Researcher: The target is an Smr domain-containing protein from the Terrabacteria group, possibly just one domain of it: MMAEDAVSRLEDYLDKAYLAGMPFVRIIHGKGTGKLRQEVRAALKNHPQVATYEIGLETEGGDGVTVAKMVKD
The starting design is an antibody Fv: VH: EVQLLESGGGLVQPGGSLRLSCAASGFTFSNYSMNWVRQAPGKGLEWVSSIYSSGGDTYYADSLKGRFTISRDNSKNTLYLQMNSLRAEDTAVYYCARRRHLSLDIWGQGTLVTVSS VL: QSVLTQPPSASGTPGQRVTISCTGTSSSNIRLNRASWYQQLPGTAPKLLIYGSSFRNSGVPNRFSGSKSGTSASLAISGLRSEDFADYYCGTVDVSKFLDVFGGGTRLEIK

Predicted structure:
């Protein structure tokens, strides 16, 4: 339930970010076992308001951060 | 199992009031924006109102503004629609719906409101 | 009247492919790239088929597909079956006001 809760909050935030016209969203998920990272990236891959995503810059936390590029319409 | 169940519909006279409820289960209700959509007999879908997950921001169809009030109680997993000054043209099945991905992904079965003298 | 226009009816025979259109105005706030499609079987609540113009909702067969072009969105149903007899609605959100809009609906008949 905790992972589902985090993913549903992320999905809702991405909708709001799109409506606000944000070009990018930075998601801090940490490294841990990689489970949350995988779930975040799966949610981004399937989210209709997200065009692509990539690993964060080394100065941003690298593998502990994912940057989503929002769809432009 | 994700479910939405509307209640509170019935027969009411013009000028009357009615409060609809929608009970949510099987998901974290407080993470989702919620909506009311109605359908008059033999007619199409008409959006009525929306409320953000936190309950702070509310939105209404222009023609209904001022007569209906949407609210939610996240501690009870319940969405409400207060309908005042009811008119015959408000006769419809009222659906509760969950918003996800800017779409309405889960719908209740609806509750019938009949406004007639 | 409606900002989203659908043909009032469509028809096809079993096994055929049919498309249903949803045409918006050129209003800057109506996003057909974010269109949704709903199926309403007789006597039932609507069911989400397509979101984000082309993403299938969970459990929806792949013979349902969505697309968009310009100010128009389309629902395609291939391999038509008798159980596809329903009303189909398009919908979207007005991004400036968080207002939902629906098309007038299309009744699909299977002959």
């Amino acid at each position: 339930m905790m992972a589902e809760d985090a993913v549903s909050r992320l999905e809702d935030y991405l909708d709001k970010a799109y409506l606000a016209g944000m070009p990018f969203v930075r998601i801090i998920h940490g490294k841990g076992t990689g489970k949350l990272r995988q779930e975040v990236r799966a949610a981004l891959k399937n989210h209709p308001q997200v065009a692509t995503y990539e690993i964060g810059l080394e100065t941003e936390g690298g593998d502990g951060v994912t940057v989503a590029k929002m769809v432009k319409d | 199992e994700v479910q939405l169940l509307e209640s509170g519909g019935g027969l009411v006279q013009p000028g009357g009031s009615l409060r609809l409820s929608c009970a949510a289960s099987g998901f974290t209700f407080s993470n989702y924006s919620m909506n009311w959509v109605r359908q008059a007999p033999g007619k199409g879908l008409e959006w009525v109102s929306s409320i953000y997950s936190s309950g702070g921001d509310t939105y209404y169809a222009d023609s209904l503004k001022g007569r209906f009030t949407i609210s939610r109680d996240n501690s009870k997993n319940t969405l409400y629609l207060q309908m005042n000054s009811l008119r015959a043209e408000d006769t419809a099945v009222y659906y509760c719906a969950r918003r996800r991905h800017l779409s309405l992904d889960i719908w209740g079965q609806g509750t019938l409101v009949t406004v007639s003298s | 009247q409606s900002v989203l226009t659908q043909p009032p009816s469509a028809s096809g025979t079993p096994g055929q492919r049919v498309t249903i259109s949803c045409t918006g105005t050129s209003s800057s706030n109506i996003r057909l790239n974010r269109a949704s499609w709903y199926q309403q079987l007789p006597g039932t609540a609507p069911k989400l088929l397509i979101y984000g113009s082309s993403f299938r909702n969970s459990g929806v067969p792949n013979r349902f597909s969505g697309s968009k072009s310009g100010t128009s969105a389309s629902l395609a149903i291939s391999g038509l079956r008798s159980e596809d007899f329903a009303d189909y609605y398009c919908g979207t959100v007005d991004v400036s006001k968080f207002l939902d809009v629906f098309g007038g609906g299309t009744r699909l008949e299977i002959k």
How does it sit?

Modeller: All structures and outcomes here are computed, with no experimental check. Numbering is sequential along each chain. HC and LC mark the antibody's heavy and light chains, and unmarked residues are the target's.

The heavy chain follows a helical stretch from Asp5 to Leu19. HC Arg100 forms a salt bridge with Glu11, while HC Leu102 lies against Asp15, Tyr18, Leu19 and Gln49. The light chain covers Tyr18, Leu19 and the loop residues Pro48, Gln49 and Asp73. Each mutant is compared with the reference, the best design so far.

Researcher: What would you expect HC Tyr32Ser/LC Arg31Met to do to binding?

Modeller: Weaken it, by prediction. In CDR-H1, the small serine loses the tyrosine's contact with Ser8. In CDR-L1, methionine rests against Tyr18 but lacks the charge of the arginine, which grazes Tyr18 and Asp73. Either edit could be responsible.

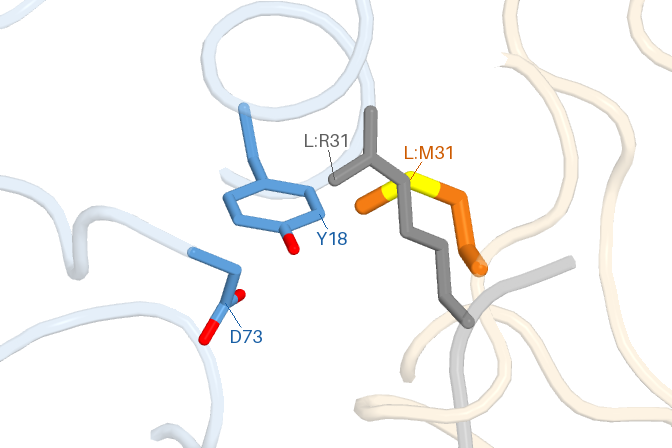
LC Arg31Met beside Tyr18 and Asp73, with the old side chain gray, the new one orange and target residues blue. Here and below, any dashes link polar atoms that lie close in one sampled model; the text follows the consensus of the predictions, so the two can differ.

Researcher: If the reference acquires HC Tyr32Asp/Arg100Tyr and LC Arg34Met/Gly52Asp, which way does binding move?

Modeller: Sharply down in the prediction, with no reliable docking. The edits remove the arginines that pair with Glu11 and Asp73 and add acids facing an already acidic site. That is plausibly a poor electrostatic match.

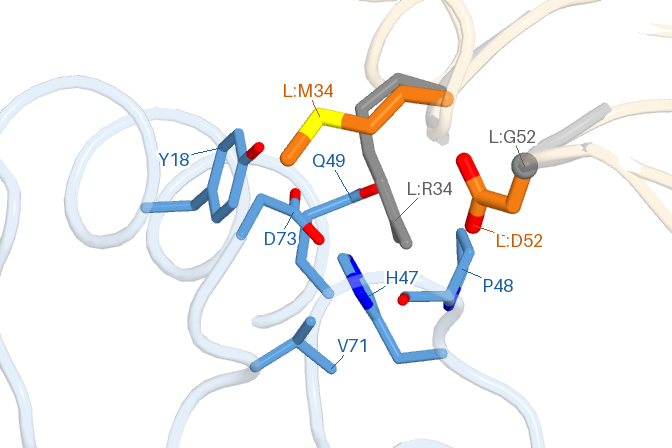
LC Arg34Met/Gly52Asp overlaid on the reference pose, near Tyr18, Pro48, Gln49 and Asp73.

Researcher: Is HC Ser53Tyr/Leu102Asn a weaker or stronger partner?

Modeller: Far weaker, it is predicted, and its placement is uncertain. Polar asparagine may suit Tyr18 and Leu19 less well than the CDR-H3 leucine, and tyrosine may crowd the spot where the CDR-H2 serine skims Asp12 and Lys16.

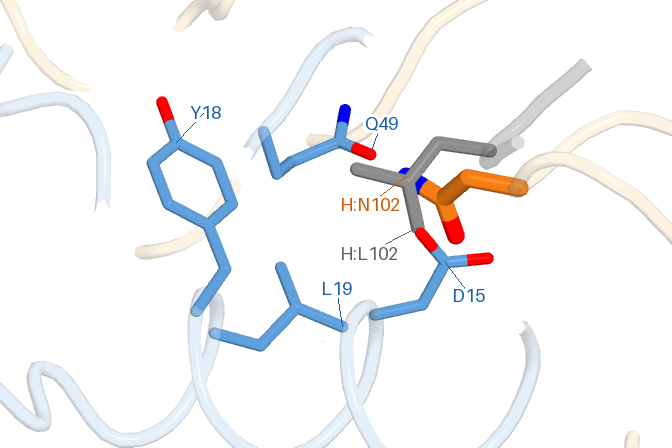
HC Leu102Asn with Asp15, Tyr18, Leu19 and Gln49.

Researcher: What do you expect from HC Asn31Ser with LC Arg34Asn/Tyr51Phe/Phe55Leu?

Modeller: Much weaker predicted binding, without a dependable pose. In the reference, HC Asn31 hydrogen-bonds to Asp5 and Ser8, and both LC aromatics touch Pro48. LC Arg34 bonds to Gln49, Asp73 and the Pro48 backbone, a span asparagine is probably too short for. No single edit can be blamed.

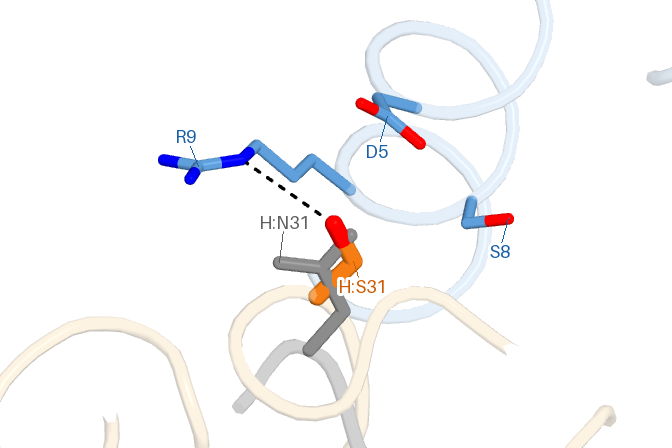
HC Asn31Ser with Asp5, Ser8 and Arg9.

Researcher: Which way would LC Phe98Arg move binding?

Modeller: Upward, the prediction says, so this becomes the reference. The CDR-L3 arginine keeps the phenylalanine's contact with Leu19, presumably through its hydrocarbon stem. LC Val95 leaves Leu19, but HC Ser53 gains hydrogen bonds to Asp12 and Lys16, and HC Asn31 reaches Arg9. The benefit may come from the whole Fv settling differently.

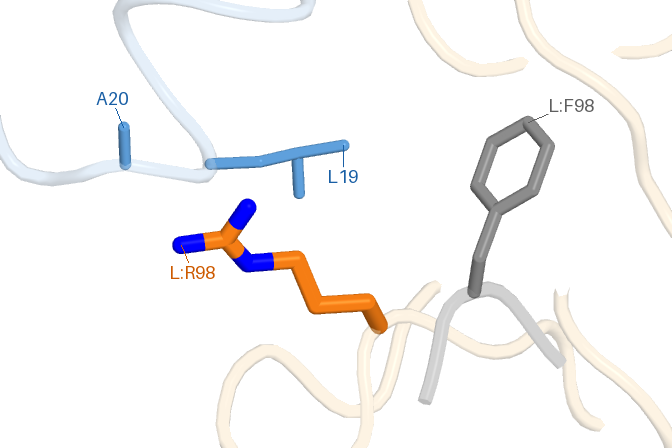
LC Phe98Arg beside Leu19 and Ala20.

Researcher: Is HC Leu102Ile with LC Arg34Ile/Tyr51Arg/Phe55Leu weaker or stronger?

Modeller: Weaker, as modelled. HC Ile102 keeps the backbone hydrogen bond to Asp15 but misses Leu19. LC Ile34 still touches Tyr18 and Gln49, yet cannot make the arginine's polar bonds. LC Leu55 stays against Pro48, but LC Arg51 only brushes it and HC His101 lets go.

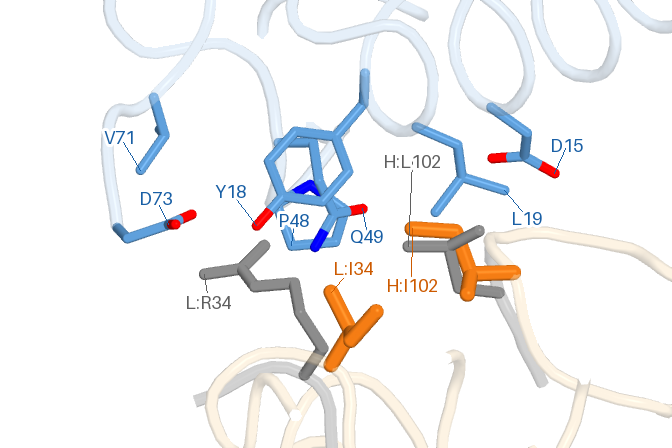
HC Leu102Ile and LC Arg34Ile among Asp15, Tyr18, Leu19, Pro48, Gln49 and Asp73.

Researcher: What should HC Asn31Ser/Tyr52Leu/Arg100Gly with LC Phe55Ile do?

Modeller: Weaken binding greatly, by prediction, leaving no trustworthy pose. Glycine cannot pair with Glu11, serine may fall short of Asp5 and Ser8, and the rings against Lys16 and Pro48 are gone. These losses may add up.

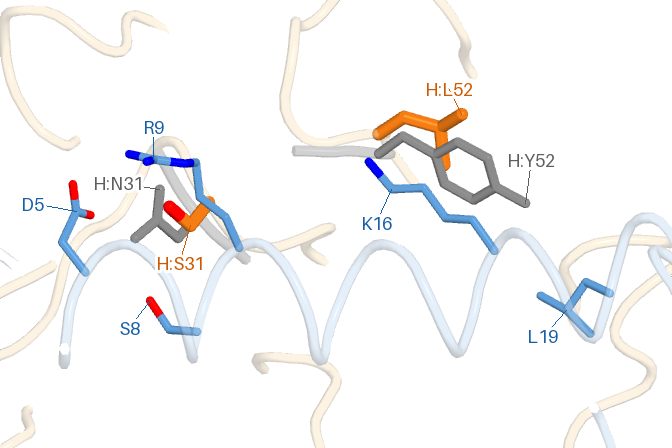
HC Asn31Ser/Tyr52Leu overlaid on the reference pose, near Asp5, Ser8, Arg9, Lys16 and Leu19.

Researcher: Where does binding go with LC Gly52Thr?

Modeller: Up, in the prediction, and the edit is kept. The CDR-L2 glycine hardly reaches Pro48, whereas threonine sits against it, probably filling a small gap. LC Val93 also meets Leu19, although the packing of HC His101 against His47 and LC Arg34 against Gln49 lapses.

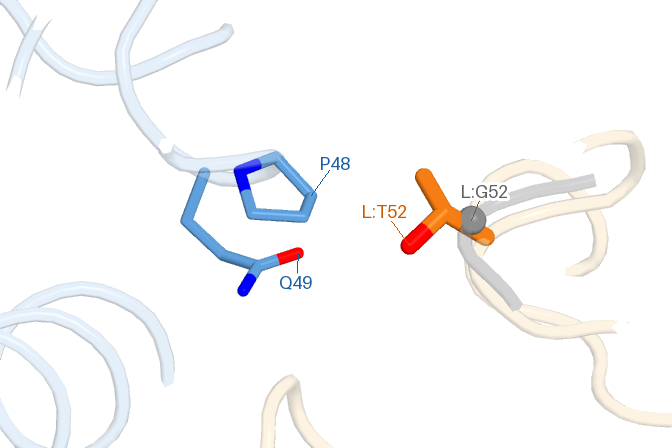
LC Gly52Thr beside Pro48 and Gln49.

Researcher: Is HC Tyr32Gln/Arg100Asn with LC Arg34Lys/Arg98Lys a weaker or stronger partner?

Modeller: Far weaker, as computed, with no settled docking. The ring at Ser8 and the charge at Glu11 both go. The lysines stay positive but lack arginine's broad hydrogen-bonding head, which may matter at LC 34 and at LC 98, where the reference now bonds to the Leu19 backbone.

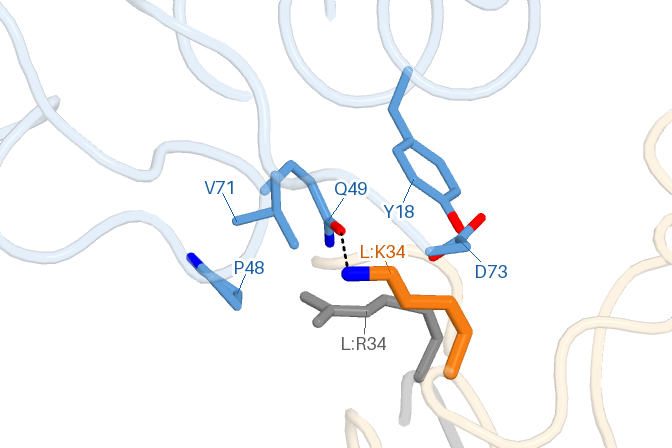
LC Arg34Lys with Tyr18, Pro48, Gln49 and Asp73.

Researcher: What do you expect of LC Arg31Met alone?

Modeller: A predicted weakening. In this reference the arginine hydrogen-bonds to Tyr18, while methionine only skims Tyr18 and Asp73. LC Phe55 also leaves Pro48. A polar, positive tip seems to suit this spot better.

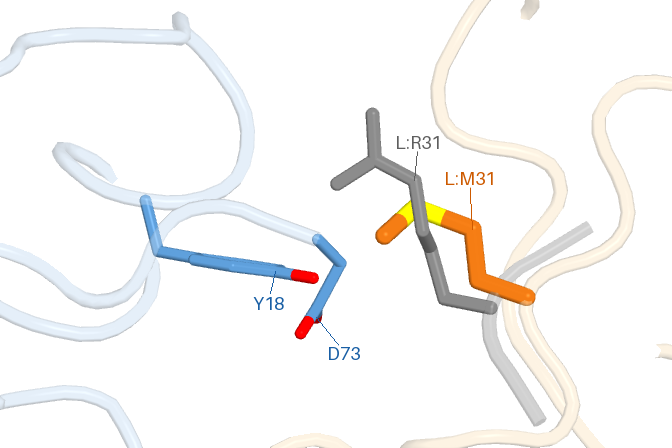
LC Arg31Met near Tyr18 and Asp73.

Researcher: Which direction does HC Ser53Gly/Arg100Tyr take binding?

Modeller: Steeply down, by prediction. The serine's hydrogen bonds to Asp12 and Lys16 vanish along with the Glu11 salt bridge, and neither replacement holds a lasting contact. Both losses fall on the helical stretch, and their shares cannot be separated.

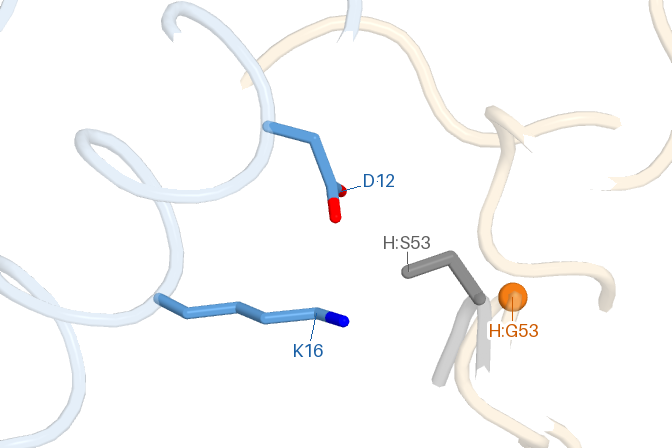
HC Ser53Gly beside Asp12 and Lys16.

Researcher: Is LC Ser53Gly weaker or stronger?

Modeller: Weaker, the prediction suggests. Neither residue consistently touches the target, and LC Arg34 even gains a hydrogen bond to Tyr18, so the contacts don't explain it. Glycine might loosen CDR-L2.

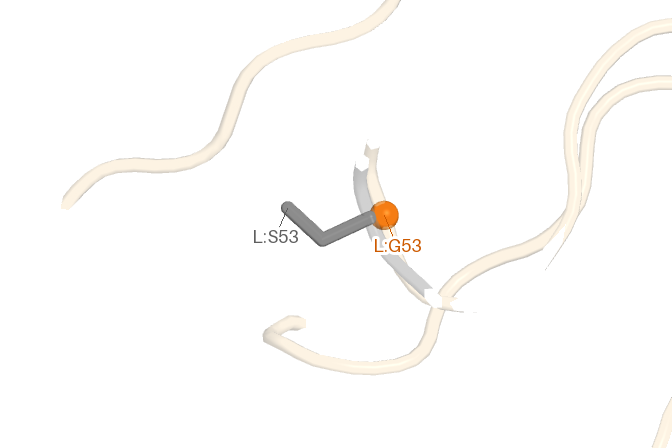
LC Ser53Gly, with no target residue close enough to draw.

Researcher: What would HC Ser33Ile/Ser54Asp with LC Ile30Leu/Ala35Leu do?

Modeller: Strengthen predicted binding, and all four edits carry forward. HC 33 trades hydrogen bonds to Asp12 for packing against Lys16, whose long stem can suit isoleucine. The other edited positions have no regular target contact before or after. LC Arg31 gains packing against Tyr18, while LC Phe55 and LC Val93 lose theirs against Pro48 and Leu19. The credit belongs to the set.

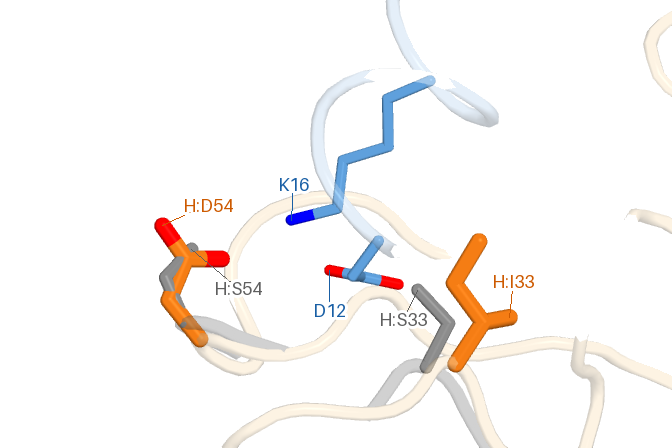
HC Ser33Ile/Ser54Asp near Asp12 and Lys16.

Researcher: If the reference takes LC Arg34Ile alone, where does binding move?

Modeller: Downward, as modelled. Isoleucine keeps the Tyr18 contact but gives up the Asp73 salt bridge and the hydrogen bonds to Gln49 and the Pro48 backbone. New contacts elsewhere, including HC His101 with Glu11, apparently cannot compensate. This is the clearest evidence that the arginine's polar head matters.

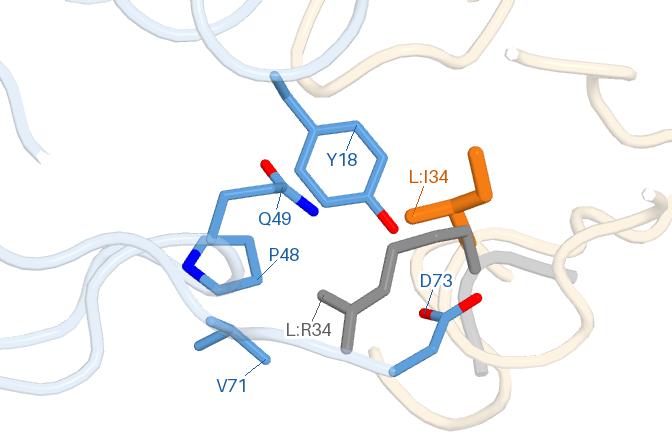
LC Arg34Ile with Tyr18, Pro48, Gln49 and Asp73.

Researcher: Is HC Arg99Phe a weaker or stronger partner?

Modeller: It is predicted to be weaker. The CDR-H3 arginine has no persistent target contact, and phenylalanine adds packing against Asp15 and Leu19. However, LC Arg31 loses Tyr18 and LC Arg34 loses its bond to the Pro48 backbone. The ring may shift the light chain's seating, or the lost charge may matter near Asp15.

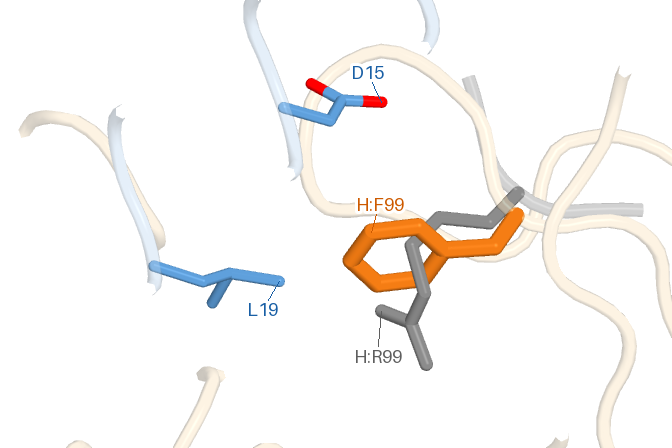
HC Arg99Phe beside Asp15 and Leu19.

Researcher: What do you expect from LC Arg31Lys/Asn57Pro?

Modeller: Stronger predicted binding, making this the reference. Lysine keeps the charge and the packing against Tyr18, though not the hydrogen bond or the Asp73 contact. LC 57 stays off the target, where proline might stiffen CDR-L2. HC His101 gains a hydrogen bond to Glu11 and LC Arg34 regains packing against Gln49, while LC Arg98 loses its bond to the Leu19 backbone. Either edit could supply the gain.

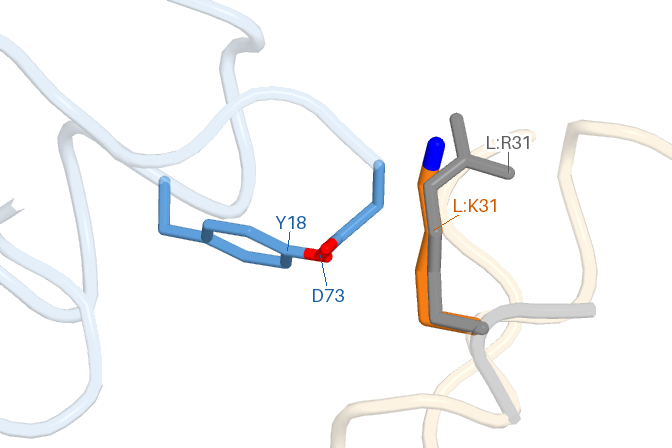
LC Arg31Lys near Tyr18 and Asp73.

Researcher: Which design is best overall?

Modeller: That last mutant, carrying HC Ser33Ile/Ser54Asp and LC Ile30Leu/Arg31Lys/Ala35Leu/Gly52Thr/Asn57Pro/Phe98Arg. Its interface is confidently modelled, and it is predicted to bind far better than the start.
Its sequences are: VH: EVQLLESGGGLVQPGGSLRLSCAASGFTFSNYIMNWVRQAPGKGLEWVSSIYSDGGDTYYADSLKGRFTISRDNSKNTLYLQMNSLRAEDTAVYYCARRRHLSLDIWGQGTLVTVSS VL: QSVLTQPPSASGTPGQRVTISCTGTSSSNLKLNRLSWYQQLPGTAPKLLIYTSSFRPSGVPNRFSGSKSGTSASLAISGLRSEDFADYYCGTVDVSKRLDVFGGGTRLEIK

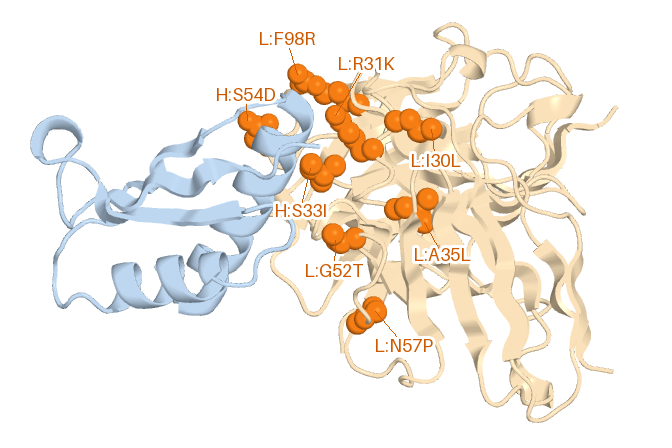
The final complex, with the target pale blue, the binder pale orange and side chains that differ from the start as orange spheres.

Researcher: What does this target want from a binder?

Modeller: The predictions favor positive and polar side chains at its acidic residues. LC Arg34 ties Asp73 to Gln49 and Pro48. HC Arg100 and HC His101 meet Glu11, HC Asn31 bonds to Asp5 and Ser8, and HC Ser53 bonds to Asp12 and Lys16. Between these, HC Leu102 covers Tyr18 and Leu19, and HC Tyr32 and HC Tyr52 lie against Ser8 and Lys16. Support for these heavy-chain residues comes only from contacts and combined edits.

Single edits favor threonine over glycine at LC 52 beside Pro48, and arginine over phenylalanine at LC 98 by Leu19 and Ala20. LC 31 appears to want a long, positive side chain against Tyr18.

The predictions disfavor exchanging the arginines at LC 31, LC 34 or HC 99 for hydrophobic residues, even when that adds packing. They also disfavor glycine at LC 53 and stripping several polar contacts at once.